The surface this binder covers on its target, a Panacea domain-containing protein from Gammaproteobacteria, is a patchwork of helices and loops where acidic side chains mingle with aromatic and other hydrophobic ones. The binder, a 69-residue miniprotein, meets it with two helices.

Target sequence: MNVEKALDVMHYFVNKLGGVTTDVKLMKLMYFADRKALLDTGFPITDDSYYIMNRGPILSSSLDLINHCPEEFLSVFENPTNKNEGGYPVKEINLRRDSVRQHDYLAEIEMEILDEIFNELGGMTTNEIVRYAHNDNFCPEWNFPEGRAKPLPIDAILHAHGVAREEAINIVQDINYYR

Starting binder: SDEEEEEIEIDEQVLERLERRAMAIKQRIELAMKRKNEETAEKLLKLFDKFLAEIPEVKKKIERQRRRQ

Computed backbone of the complex, before any changes:
């Protein structure tokens, strides 16, 4: 995964949210943006891997940035702080005051997709977007039957959203070639 | 038939996604060239050429399906 591109996506959302959000909400916004890009264009925005977790899908390497706080992450965000939101633990993500990014790693079509996701979901609270991610109509690919994290491969996402098998194979092959 | 109309709808969705994929790849190529990332630009150019070749073939398939109705 290109860390600078992932940071551009994170900055894009957190900046539009007024400089603060939760790790849980940020992960959902990024997941649904990658999913929309995948369904609309055959490529996700990030080159991340997805996992199904208790509070919905996540992006594995992007979540590692939040949890491990490497220098690249801290050049954009303050150290996340542990909070409790609605009885559940979250990490609060704050932009640094001096953080300015031009989003040089994002294509125009990718920013359009980020805007569409923000317009649809950005106004939701953390608990609301988790409920959205648990809804079979909006996130049929989420299946958490045993309460443990499991990989969510791209072909499972495509299948859950009705992409024909032959097209799905071609999409996965092109993504693997590019990565 | 209903089966034939479903095939046309599926192929039209494939065409729309191919066109959006070509646009997305073109914009990624532009970013890679601006950043002088020659390896990424070369891979994306190969994918772009593939999609440019596929789009006319899917359009011809849809035209043949419509003529049979």
């Amino acid at each position: 995964m290109n860390v600078e591109k992932a940071l551009d996506v994170m900055h894009y959302f957190v900046n539009k949210l007024g400089g603060v959000t939760t790790d849980v909400k940020l992960m959902k916004l990024m997941y649904f943006a990658d999913r929309k890009a995948l369904l609309d264009t055959g490529f996700p925005i990030t080159d991340d891997s997805y996992y199904i977790m208790n509070r919905g899908p996540i992006l594995s390497s992007s979540l590692d940035l939040i949890n491990h706080c490497p220098e690249e992450f801290l050049s954009v965000f303050e150290n996340p702080t542990n909070k409790n939101e609605g009885g559940y633990p979250v990490k609060e993500i704050n932009l640094r005051r001096d953080s300015v990014r031009q989003h040089d790693y994002l294509a125009e079509i990718e920013m359009e997709i980020l805007d569409e996701i923000f317009n649809e979901l950005g106004g939701m609270t953390t608990n609301e977007i988790v409920r959205y991610a648990h809804n079979d109509n909006f996130c049929p690919e989420w299946n958490f039957p045993e309460g443990r994290a499991k990989p969510l491969p791209i072909d499972a996402i495509l299948h859950a959203h009705g992409v024909a098998r032959e097209e799905a194979i071609n999409i996965v092959q092109d993504i693997n070639y590019y990565r | 038939s209903d089966e034939e109309e479903e095939e046309i709808e599926i192929d039209e969705q494939v065409l729309e996604r191919l066109e959006r994929r070509a646009m997305a790849i073109k914009q990624r190529i532009e970013l890679a060239m601006k950043r002088k990332n020659e390896e990424t630009a070369e891979k994306l150019l190969k994918l772009f050429d593939k999609f440019l070749a596929e789009i006319p073939e899917v359009k011809k398939k849809i035209e043949r399906q419509r003529r049979r109705q």

Every structure and outcome here is computed rather than measured, with each effect coming from a comparison of predicted interfaces. Each design is made from, and judged against, the best one so far: the incumbent.

Do I10Y and R17F disrupt the binder's association with the target?

Result: No, predicted association is greatly promoted, and this design becomes the incumbent. On the binder's first helix, R17 forms a salt bridge with target E167, whereas F17 lies against target D40, T41 and G42. Position 10 makes no lasting contact either way, so the ring's packing is the likelier cause.

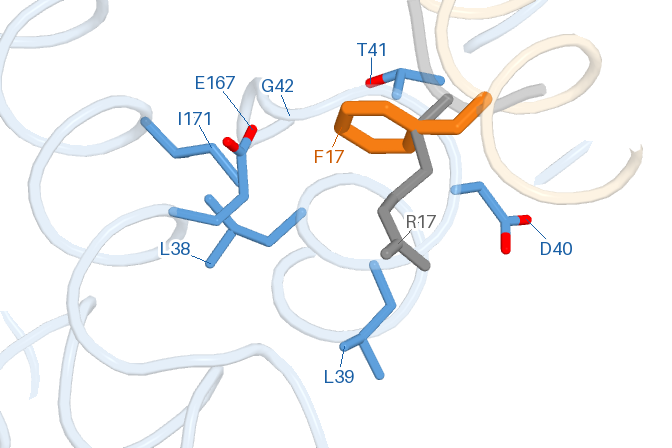
R17F near target D40, T41, G42 and E167, with the old side chain gray, the new one orange and target residues blue. Only one of the repeated predictions is pictured each time, with dashes for its possible hydrogen bonds; the text follows the consensus of the predictions, so the two can differ.

Up, down or flat: where does binding go after R20E and I25M?

Result: Far down, in the prediction. Binder R20 rests against target D40 and pairs with its charge, but E20 finds no steady partner, and the binder shifts. M25 touches target F43 just as isoleucine does, which points suspicion at the charge reversal.

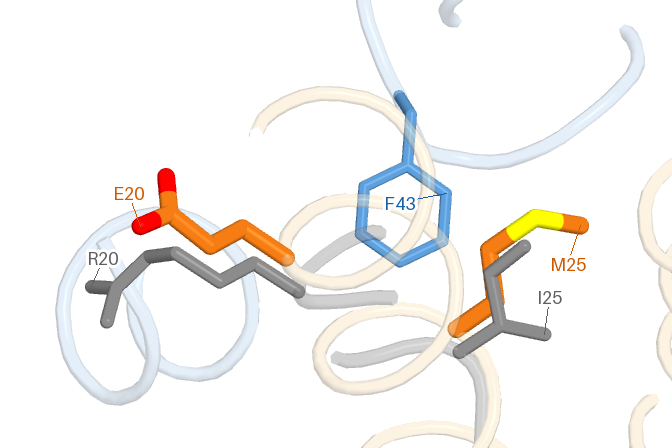
R20E and I25M with target F43, the old binder overlaid on the new pose.

Would Q27M and R35H likely compromise the binder's hold?

Result: Yes, the modelled hold loosens. The amide of binder Q27 hydrogen-bonds to the backbone of target E108 and I109, and methionine loses those bonds. H35 keeps arginine's contacts with target D104 and Y105, so the missing amide is the more plausible cost.

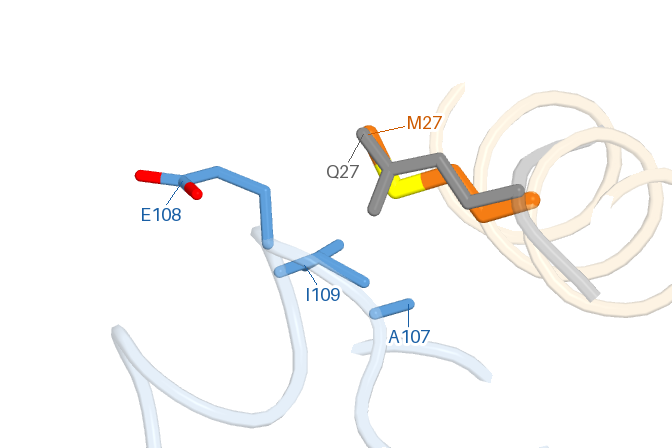
Q27M beside target A107, E108 and I109.

Is binding enhanced by F17L and R28K?

Result: No, predicted binding is sharply diminished. Leucine only grazes the patch that binder F17 covers. Binder R28 forms salt bridges with target D47 and E110 and hydrogen-bonds to Y178 and the P44 backbone. Of those links, the shorter lysine keeps only the one to E110. Either mutation could be costly.

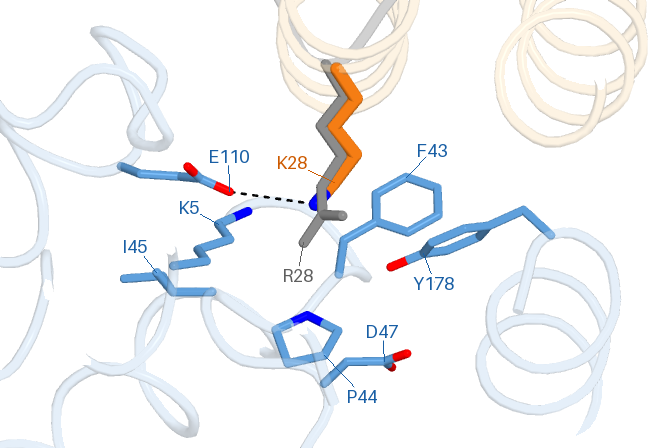
R28K among target P44, D47, E110 and Y178.

If I8L and F17R are made, does binding suffer?

Result: Yes, binding is predicted to suffer. Binder R17 recovers its salt bridge with target E167 but gives up the ring's packing, while position 8 stays clear of the target. Since binder Y10 is still present, this supports F17 as the source of the earlier gain.

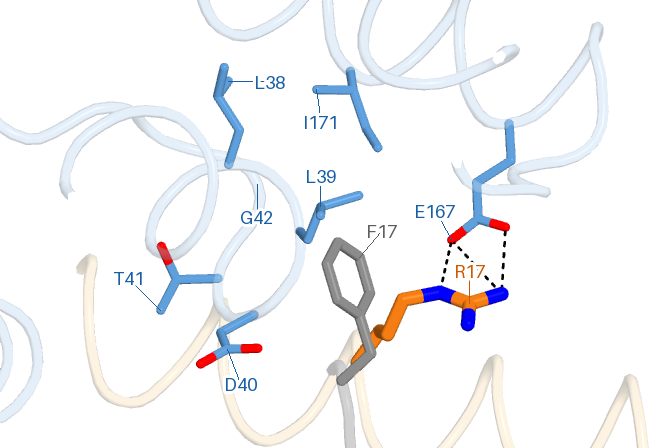
F17R near target D40, T41, G42 and E167.

At a best estimate, do A24V and L31I strengthen, weaken or preserve binding?

Result: They strengthen it, by this prediction, and both join the incumbent. Binder A24 touches only target T41, while valine also reaches F43 and I109. Farther along the first helix, I31 adds target Y105 to leucine's contacts with L106 and A107. Both seem to fill the surface better, perhaps offsetting the salt bridges that binder R20 and R28 lose to target D40 and D47.

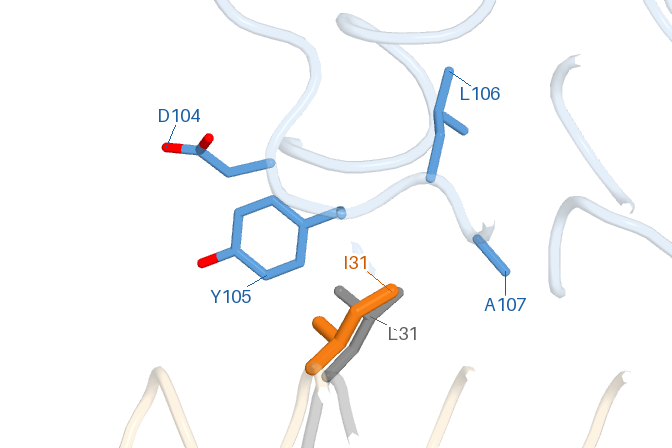
L31I beside target Y105, L106 and A107.

Do F17N and I31L disrupt association with the target?

Result: Yes, predicted association is badly disrupted. Small, polar asparagine keeps none of the ring's contacts with target D40, T41, G42 and I171, and the return to leucine gives up target Y105. The lost packing at both sites may contribute.

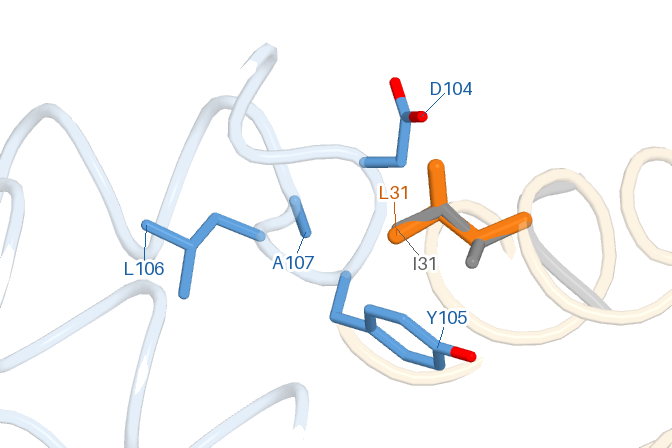
I31L next to target Y105, L106 and A107.

Is binding up, down or flat after R21K and T40Q?

Result: Roughly flat, as modelled, so the incumbent stays. Lysine loses arginine's contact with target T41 but still leans on F43 and pairs with D174, suggesting that a long, positive side chain suffices. On the binder's second helix, position 40 merely brushes target Y178 in either form.

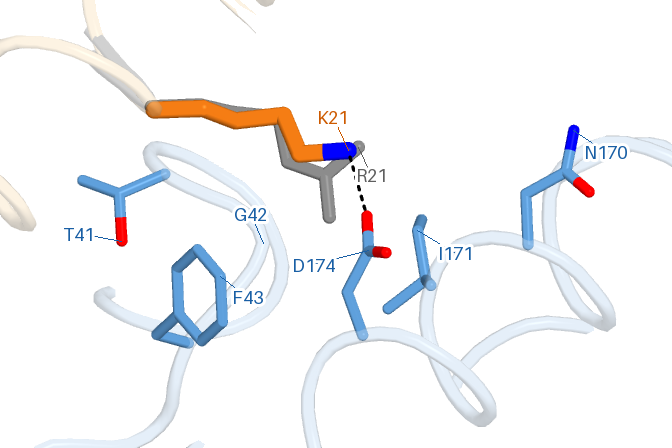
R21K among target T41, F43 and D174.

Are F17D and I25M likely to compromise the hold on the target?

Result: Yes, the predicted hold is much weaker. Aspartate sheds the ring's packing and puts a negative charge near target E167, where repulsion is plausible. Binder R21 also switches its salt bridge from target D174 to E167, while M25 remains against target F43.

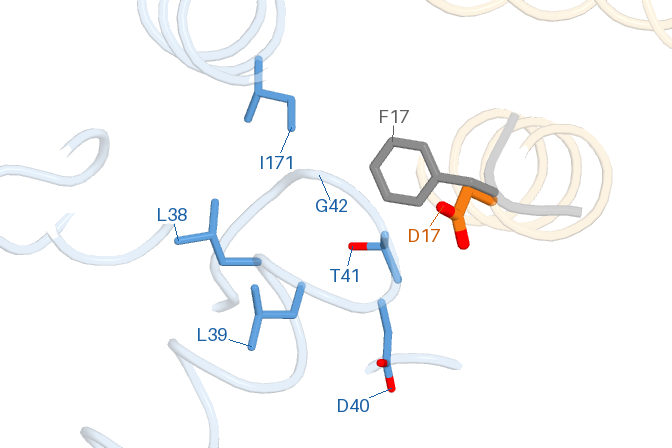
F17D near target D40, T41, G42 and I171.

Does the design with R21Q and R28W show enhanced binding?

Result: No, computed binding is greatly diminished. The mutations remove the binder arginines that pair with target D174 and E110, which may matter on so acidic a surface. The binder cannot be placed reliably, however, so there are no new contacts to explain the drop.

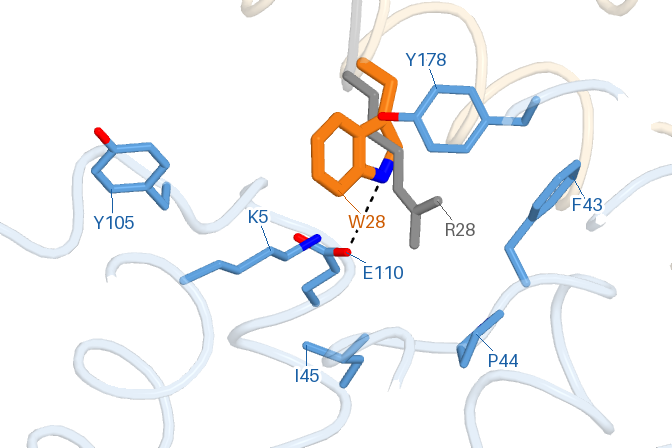
R28W with target F43, P44, E110 and Y178.

Would binding suffer with L44E and K50R?

Result: Yes, it is expected to suffer. On the binder's second helix, E44 still touches target Y178, and R50 preserves lysine's salt bridge with target D174. The contacts explain little, though a charged glutamate may suit the tyrosine ring less well than leucine does.

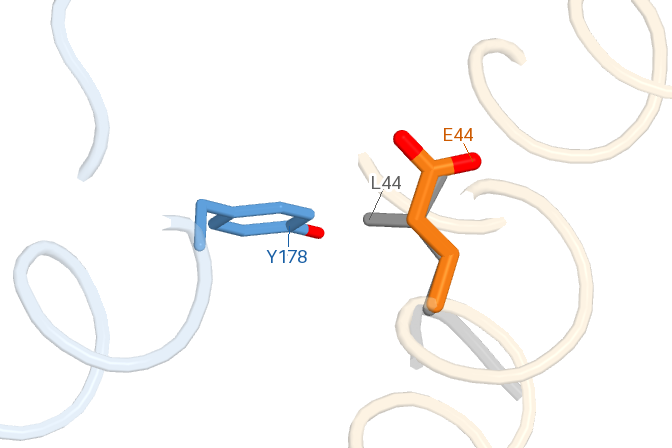
L44E beside target Y178.

What is the best estimate for R28Y and K50H: is binding strengthened, weakened or preserved?

Result: Weakened, according to the prediction. Binder Y28 nestles against target F43, A107 and Y178, but it swaps the E110 salt bridge for a hydrogen bond and drops the bond to the P44 backbone. H50 loses the pairing with target D174. The extra packing apparently cannot make up for the missing charges.

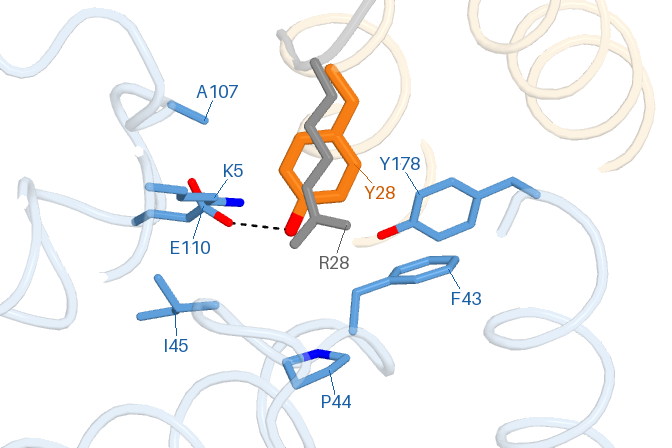
R28Y among target F43, P44, A107, E110 and Y178.

Is association disrupted by Q27D and F51H?

Result: Yes, and severely so in the model. The shorter aspartate touches only target A107, losing glutamine's bonds to the E108 and I109 backbone. Binder position 51 trades packing against target F43 for a hydrogen bond to D174. The two effects cannot be separated here.

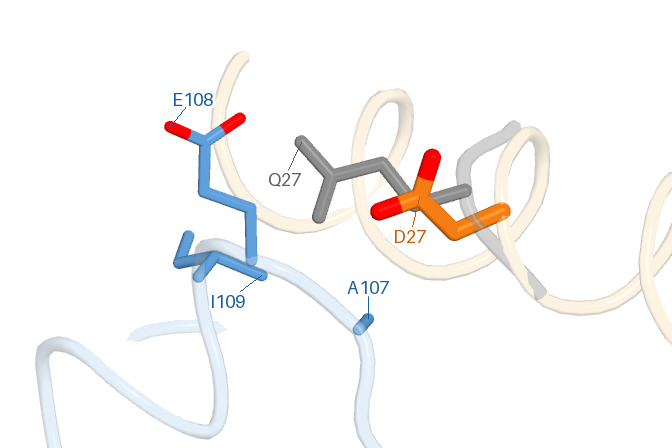
Q27D beside target A107, E108 and I109.

Up, down or flat: how does binding respond to I25M and L44F?

Result: Predicted binding is up, making this the new incumbent. The partners are unchanged, with binder position 25 against target F43 and position 44 against target Y178. That tyrosine also gains a hydrogen bond from binder R28 and contact with binder K43. An aromatic neighbor may suit it, and flexible methionine may fit better too, but neither mutation is tested alone.

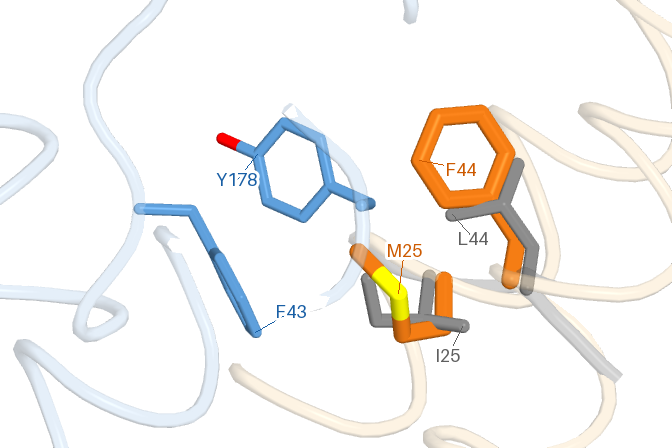
I25M and L44F with target F43 and Y178.

Would R35E and L47K be likely to loosen the binder's hold?

Result: Yes, the computed hold is far weaker. Binder E35 hydrogen-bonds to target N2 and Y105 but loses arginine's salt bridge with D104 and its packing against Y105. Binder L47 sits against target F43, D174 and Y177, whereas lysine touches Y177 and Y178. Both the charge reversal and the lost cover on F43 probably hurt.

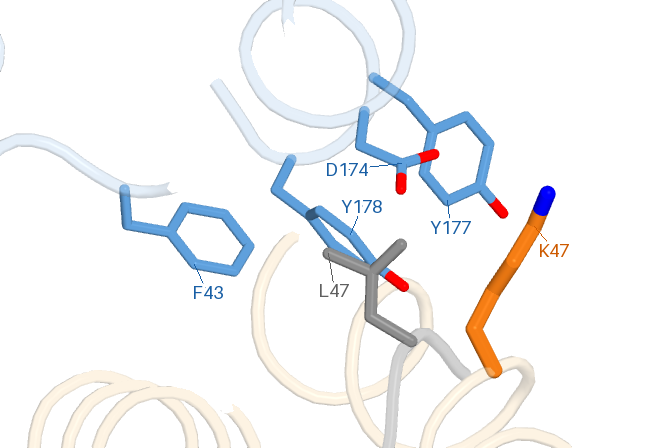
L47K among target F43, D174, Y177 and Y178.

Do F17R and V24L enhance binding?

Result: No, predicted binding is diminished. Arginine only skims target L39 and D40, leaving the ring's packing unreplaced. The larger leucine keeps target T41 and F43 but exchanges I109 for E110. Since F17R appears in an earlier weaker design, leucine's own effect is uncertain.

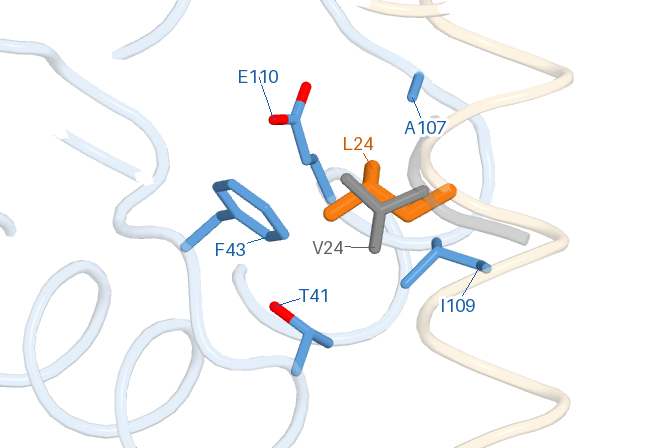
V24L among target T41, F43, I109 and E110.

The best design overall carries I10Y, R17F, A24V, I25M, L31I and L44F. It is predicted to bind far better than the starting binder, through a confidently modelled interface.

Final binder: SDEEEEEIEYDEQVLEFLERRAMVMKQRIEIAMKRKNEETAEKFLKLFDKFLAEIPEVKKKIERQRRRQ

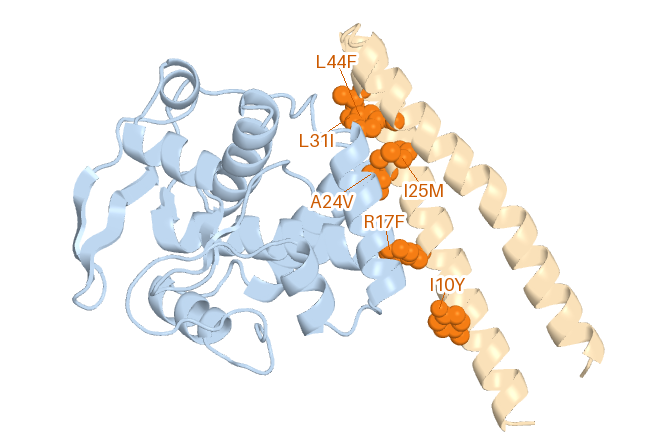
The whole final complex, with the target pale blue, the binder pale orange and side chains that differ from the start as orange spheres.

So what does this target want from a binder? The predictions favor hydrophobic packing in and around the target's stretch from D40 to F43. That means phenylalanine at binder position 17, with V24, M25, L47 and F51 gathered around target F43. To either side, they favor binder I31 against the target's Y105 loop and binder F44 against target Y178.

They also favor positive side chains at binder positions 21, 28, 35 and 50, facing target D174, E110 and D104. Lysine appears adequate at 21, while arginine's wider hydrogen bonding looks preferable at 28. Binder R20 and Q27 add bonds to the target's backbone.

Because the mutations come in pairs, these preferences are inferences. With that caution, the predictions argue against removing the ring at binder position 17, replacing the amide at 27, putting acids at 20 or 35, and placing charged or polar side chains at 44, 47 or 51.